# Designing a minibinder against Tn1000 resolvase

A helical methionine of the bacterial transposon Tn1000 resolvase offers its flexible, nonpolar side chain to two helices of a 68-residue minibinder. Around it on the target lie leucines, isoleucines and other methionines, bordered by polar and charged residues.

Target sequence: MAIYGYSRVSTSNQDYKTQIQKLEKAGAEKIFSEKYTGIKKEGRKELEELLSIVKPGDKVLVTKIDRLARSIVDLNSIISSLNNSGVTITFLDNALTFEPNKSDSMQTLMMNMLGSLRNSKEI

Starting binder: SPTEEELRERRRRLKRIAKRLKALADAEVAKSPDKEKVMRMYYEAMYIVAEELGVSDEVLEEVLEEVQ

All structures and binding outcomes here are computed, and none has been checked by experiment. Each variant is built on and compared with the baseline, the best design so far.

## 1. I17F/R20N

In the binder's first helix, I17 rests against target L117, E122 and I123, while R20 hydrogen-bonds to target S116. True or false: with I17F/R20N, the binder is predicted to bind less well than the baseline.

True, by a wide margin. No reliable bound arrangement emerges. Phenylalanine may crowd the site and asparagine may be too short for the hydrogen bond, but their effects cannot be separated.

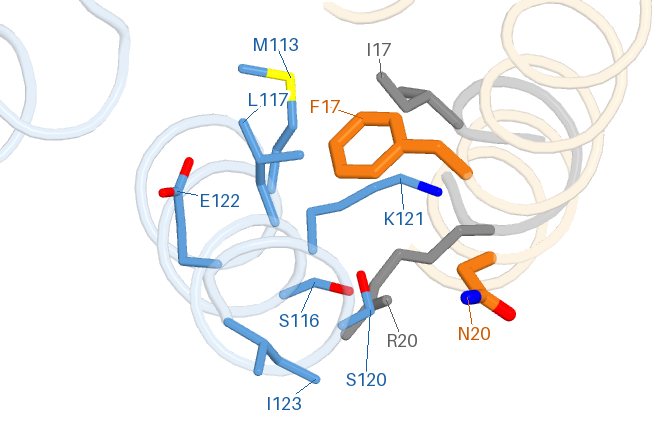
I17F/R20N near target S116, L117, E122 and I123, with old side chains gray, new ones orange and target residues blue. Only one of the repeated predictions is pictured each time, with dashes for its possible hydrogen bonds; only those that persist from model to model count as bonds in the text.

## 2. I48N/E52D

In the binder's second helix, I48 touches target I65 and I72. Binder E52 meets target S71, I72 and I123 and hydrogen-bonds to the I72 backbone. Is I48N/E52D predicted to outperform the baseline at binding?

No, it underperforms badly, and its placement is uncertain. A polar amide probably suits the isoleucines poorly, and the shorter aspartate may miss the backbone.

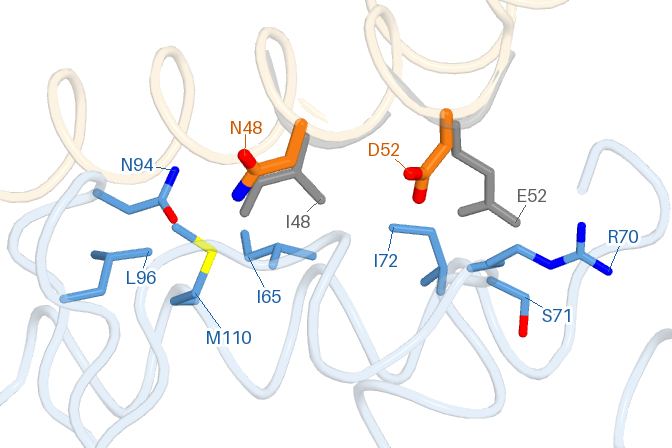
I48N/E52D laid onto the baseline's pose, near target I65, S71 and I72.

## 3. V38L/E52Q

Binder V38, in the second helix, touches target M106, and binder E52 bonds to the target's I72 backbone. For V38L/E52Q, indicate the direction of any predicted change in binding.

Upward: binding improves, and this becomes the baseline. L38 reaches target S105 and L109 as well as M106, while Q52 keeps the backbone bond. Binder A25 and E28 also gain contacts nearby. Leucine's longer reach plausibly helps, though neither replacement is tested alone.

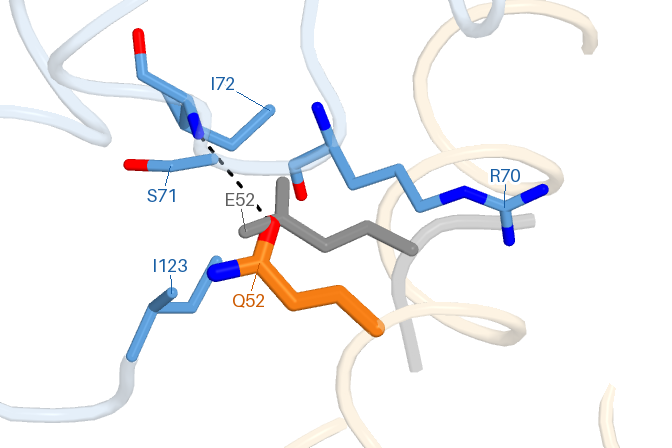
E52Q beside target R70, S71, I72 and I123.

## 4. R16Q/A45M

Binder R16 forms a salt bridge with target E122, and binder A45 touches target M113. True or false: R16Q/A45M is expected to weaken binding.

False; it binds about as well, and the baseline stays. Q16 only grazes target E122, which pairs with binder R20 instead. M45 spreads across target M110, M113, L114 and L117. Gains and losses may cancel.

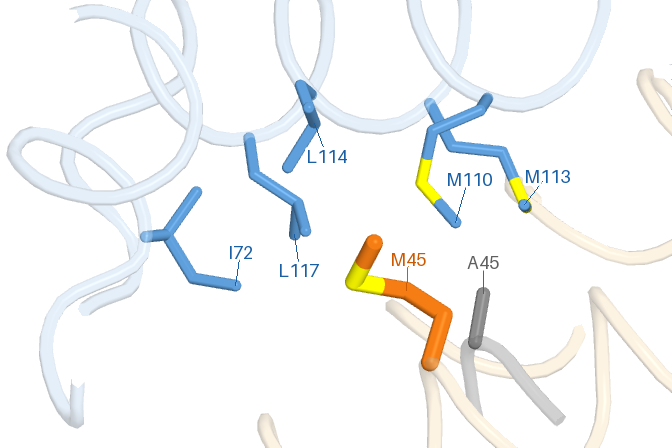
A45M among target M110, M113, L114 and L117.

## 5. M41A/Q52H

Binder M41, in the second helix, lies against target L96, M106 and M110. Binder Q52 bonds to the target's I72 backbone and touches I123. Does M41A/Q52H outperform the baseline in predicted binding?

No, they perform alike, and neither replacement is kept. A41 retains only target M106, and H52 touches target I72 and I123 without the hydrogen bond. The contacts do not explain why these losses cost so little.

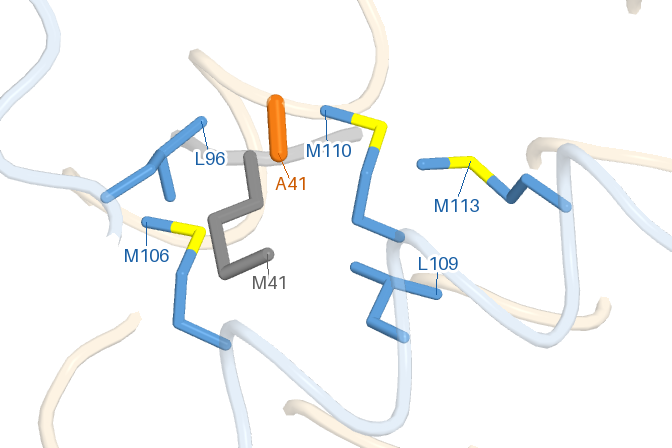
M41A near target L96, M106 and M110.

## 6. L21F

Binder L21, in the first helix, sits against target M113 and L117. Which way, if any, does L21F move predicted binding?

There is no clear change, so the baseline stands. F21 meets the same two residues, while binder R13, R20 and V49 lose contacts with target E122, S120 and L117, respectively. This nonpolar patch seems to accept either side chain.

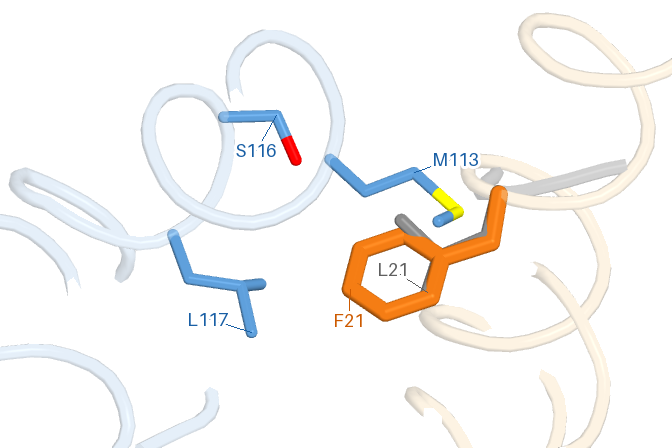
L21F beside target M113, S116 and L117.

## 7. S32Y/E44S

Binder S32, in a loop, just brushes target S105, and binder E44, in the second helix, grazes target N94. True or false: with S32Y/E44S, modeled binding falls below the baseline.

True, far below, with no dependable pose. Such light contacts do not explain the loss. A bulky tyrosine might disturb the loop, or serine might weaken the helix.

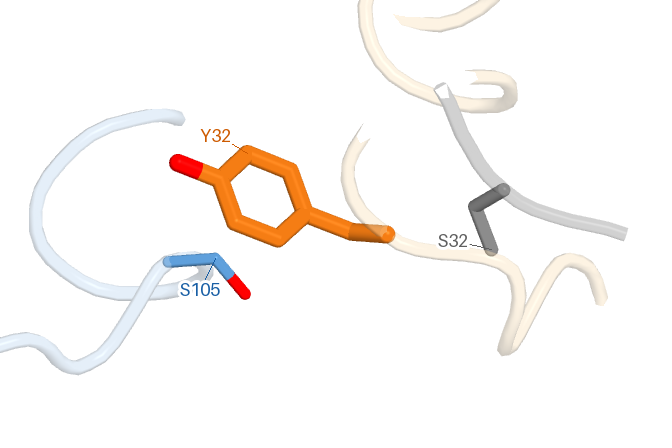
S32Y beside target S105.

## 8. M41F

Binder M41 still contacts target L96, M106 and M110. Is M41F expected to outperform the baseline at binding?

No, it underperforms. The ring reaches target I65, L96, F98, M110, M113 and L114, but binder A25 loses target L109, and binder E28 loses target S105 and T108. In this setting, accommodating the ring may loosen the first helix's fit.

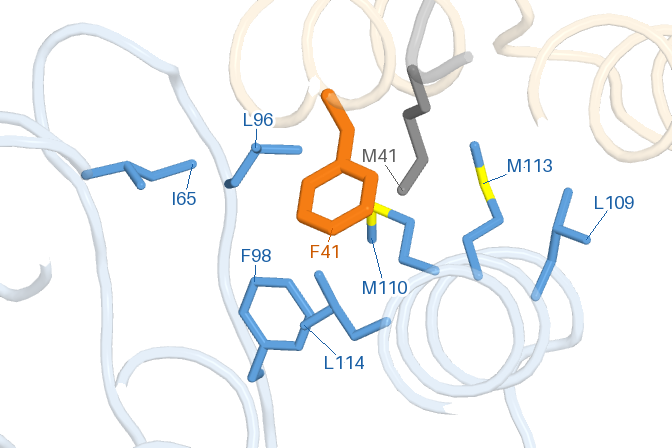
M41F among target I65, L96, F98, M110, M113 and L114.

## 9. L24A

Binder L24, in the first helix, leans on target M113. For L24A, indicate the direction of any computed change in binding.

Downward: binding deteriorates sharply, and no convincing complex is found. Alanine probably leaves a gap where leucine covers the methionine, and here the loss traces to a single replacement.

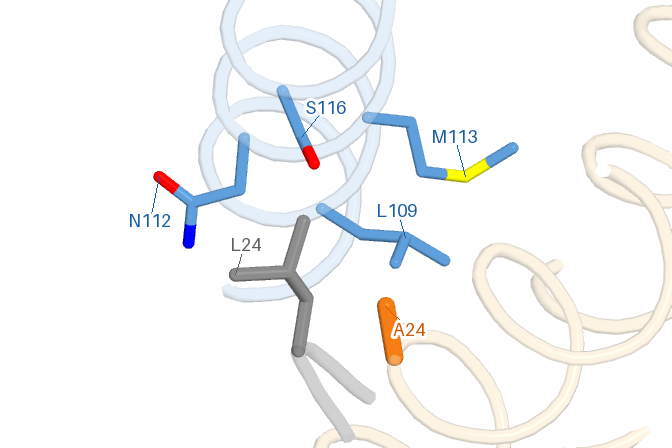
L24A near target L109, N112, M113 and S116.

## 10. L21F/M41F

Binder L21 touches target M113 and L117, and binder M41 touches target L96, M106 and M110. True or false: with L21F/M41F, predicted binding falls short of the baseline.

False; it is far better, and both replacements enter the baseline. F21 keeps leucine's partners, while F41 nestles among target I65, L75, L96, F98, M106, L109 and M110. Binder R40 hydrogen-bonds to the target backbone at N94 and A95.

Alone, L21F is neutral and M41F harmful, so the gain depends on the pair. Perhaps together they let both helices settle: the contacts of binder A25 with target L109 and binder E28 with target T108, lost with M41F alone, survive.

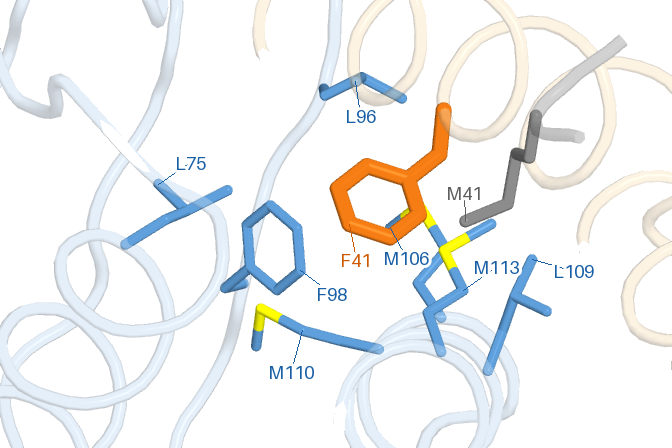
M41F among target L75, L96, F98, M106, L109 and M110.

## 11. I17R/E28R

Binder I17 contacts target L117, E122 and I123, and binder E28, farther along the same helix, contacts target T108 and L109. Does I17R/E28R beat the baseline in modeled binding?

No, it does much worse and cannot be placed reliably. Although target E122 offers an opposite charge, R17 may suit the nonpolar neighbors poorly. Charge reversal at binder position 28 could also contribute.

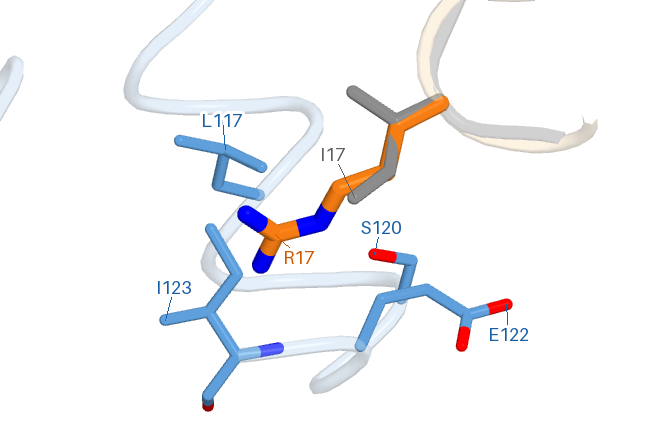
I17R laid onto the baseline's pose, near target L117, E122 and I123.

## 12. F21Y/A25E

Binder F21 covers target M113 and L117, and binder A25 touches target L109. In which direction, if any, does F21Y/A25E shift predicted binding?

Steeply downward. Y21 hydrogen-bonds to the target's S116 backbone but leaves M113, and E25 finds no lasting partner. Binder I17 and L24 also lose packing. The added polar groups probably displace the first helix from the nonpolar surface.

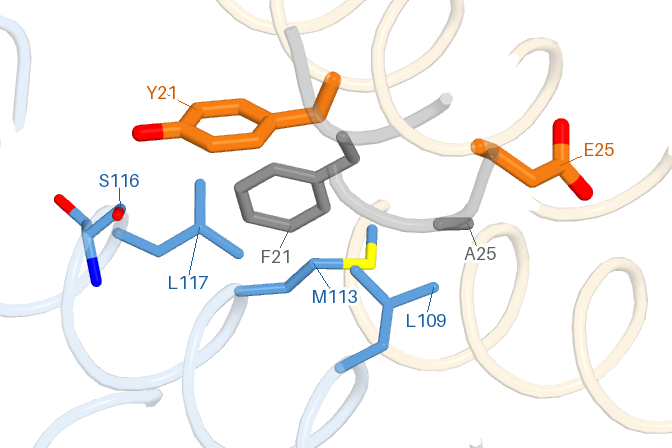
F21Y/A25E near target L109, M113, S116 and L117.

## 13. E44A

Binder E44 now touches target I65 and N94, hydrogen-bonding to the latter. True or false: with E44A, the binder is predicted to bind less well.

False; it binds better and becomes the baseline. A44 keeps only target I65, but binder K37, R40 and F41 gain packing against target M106, A95 and M113, respectively. Alanine is small and, unlike the serine tried earlier, strongly favors helices, so it may let the second helix sit more snugly.

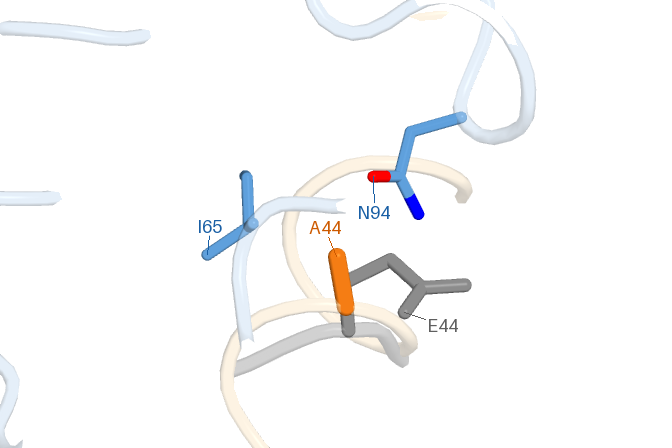
E44A beside target I65 and N94.

## 14. F21L/E51K

Binder F21 rests on target M113 and L117, while binder E51, in the second helix, forms a salt bridge with target R8. Is F21L/E51K predicted to outperform the baseline?

No, they perform alike, and the baseline holds. L21 keeps the same partners and K51 pairs with target D66, though near the positive target R67. Binder I17 and F41 lose some packing, which the new salt bridge may offset.

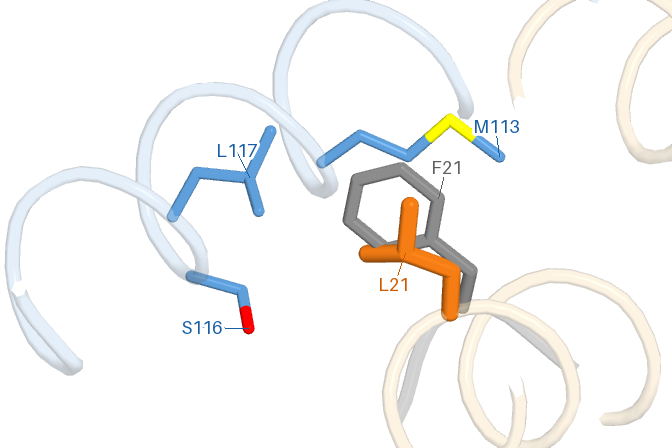
F21L beside target M113, S116 and L117.

## 15. P33G/D34E

Binder loop residues P33 and D34 make no persistent contact with the target. For P33G/D34E, indicate any change in expected binding.

Essentially none, so neither is kept. G33 still has no steady partner, while E34 hydrogen-bonds to target S105. A bond at the rim probably adds little because water competes for it.

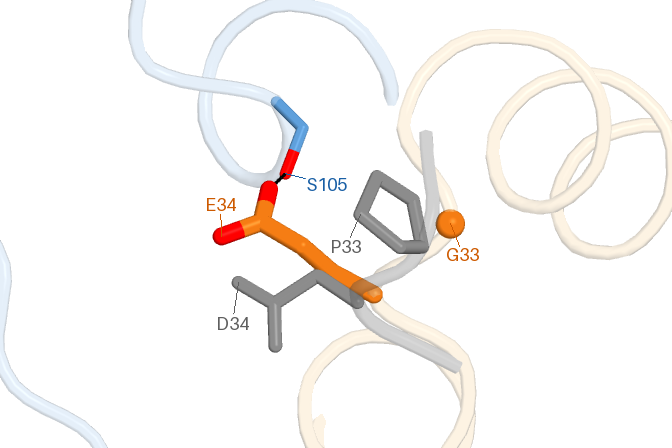
P33G/D34E near target S105.

## 16. A23K/I48L

Binder A23, in the first helix, has no regular target contact, whereas binder I48 meets target I65, D66, S71, I72 and L75. True or false: A23K/I48L lowers predicted binding.

False; it binds about as well, and the baseline remains. K23 stays clear of the target, and L48 keeps isoleucine's partners while adding target A69. Similar size and nonpolar character likely make the two interchangeable here.

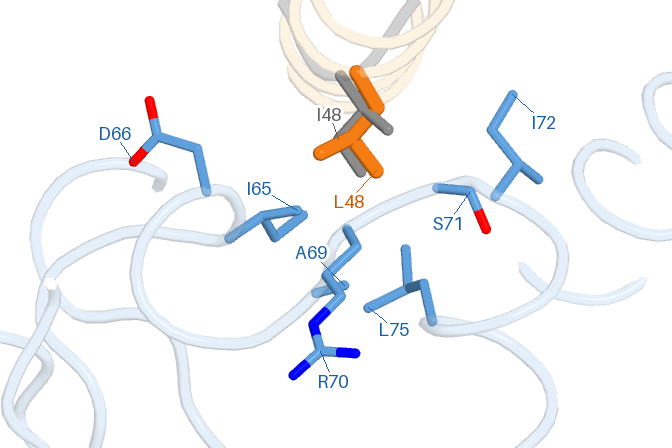
I48L among target I65, D66, A69, S71, I72 and L75.

## What the target wants from a binder

The best design is variant 13, which carries L21F/V38L/M41F/E44A/E52Q and is predicted to bind far better than the start, with a confidently modeled interface.

Final binder: SPTEEELRERRRRLKRIAKRFKALADAEVAKSPDKEKLMRFYYAAMYIVAEQLGVSDEVLEEVLEEVQ

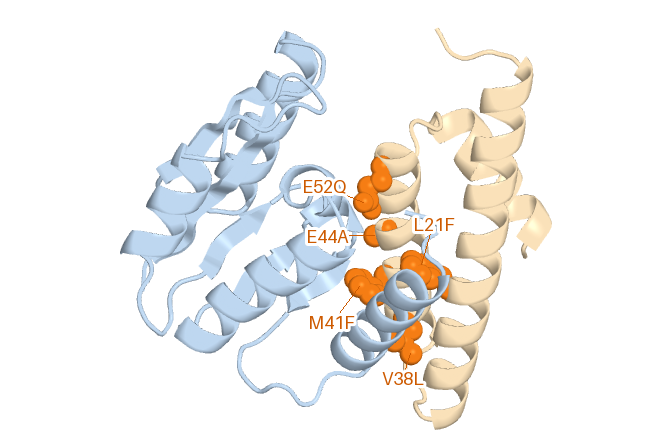
The final complex, with the target pale blue, the binder pale orange and side chains that differ from the start as orange spheres.

The predictions favor a nonpolar face spanning two binder helices. On the first, I17, F21, L24 and A25 cover target L109, M113, L117 and I123. On the second, L38 meets target M106 and L109, F41 fills the pocket around target L96 and F98, and isoleucine or leucine at 48 covers target I65 and I72. Binder F41 is favored when introduced with F21, though not alone, and position 44 does better with alanine than glutamate.

Polar binder residues line the edges: R13 and R16 pair with target E122, R20 with target S116, R40 with the target's N94 and A95 backbone, and E51 with target R8. Binder positions 16, 51 and 52 appear to tolerate some change.

The predictions argue against trimming binder L24 to alanine. With less certainty, since these replacements come in pairs, they also disfavor bulk or charge at binder position 17, added polarity at 21, 25 or 48, and tyrosine at 32.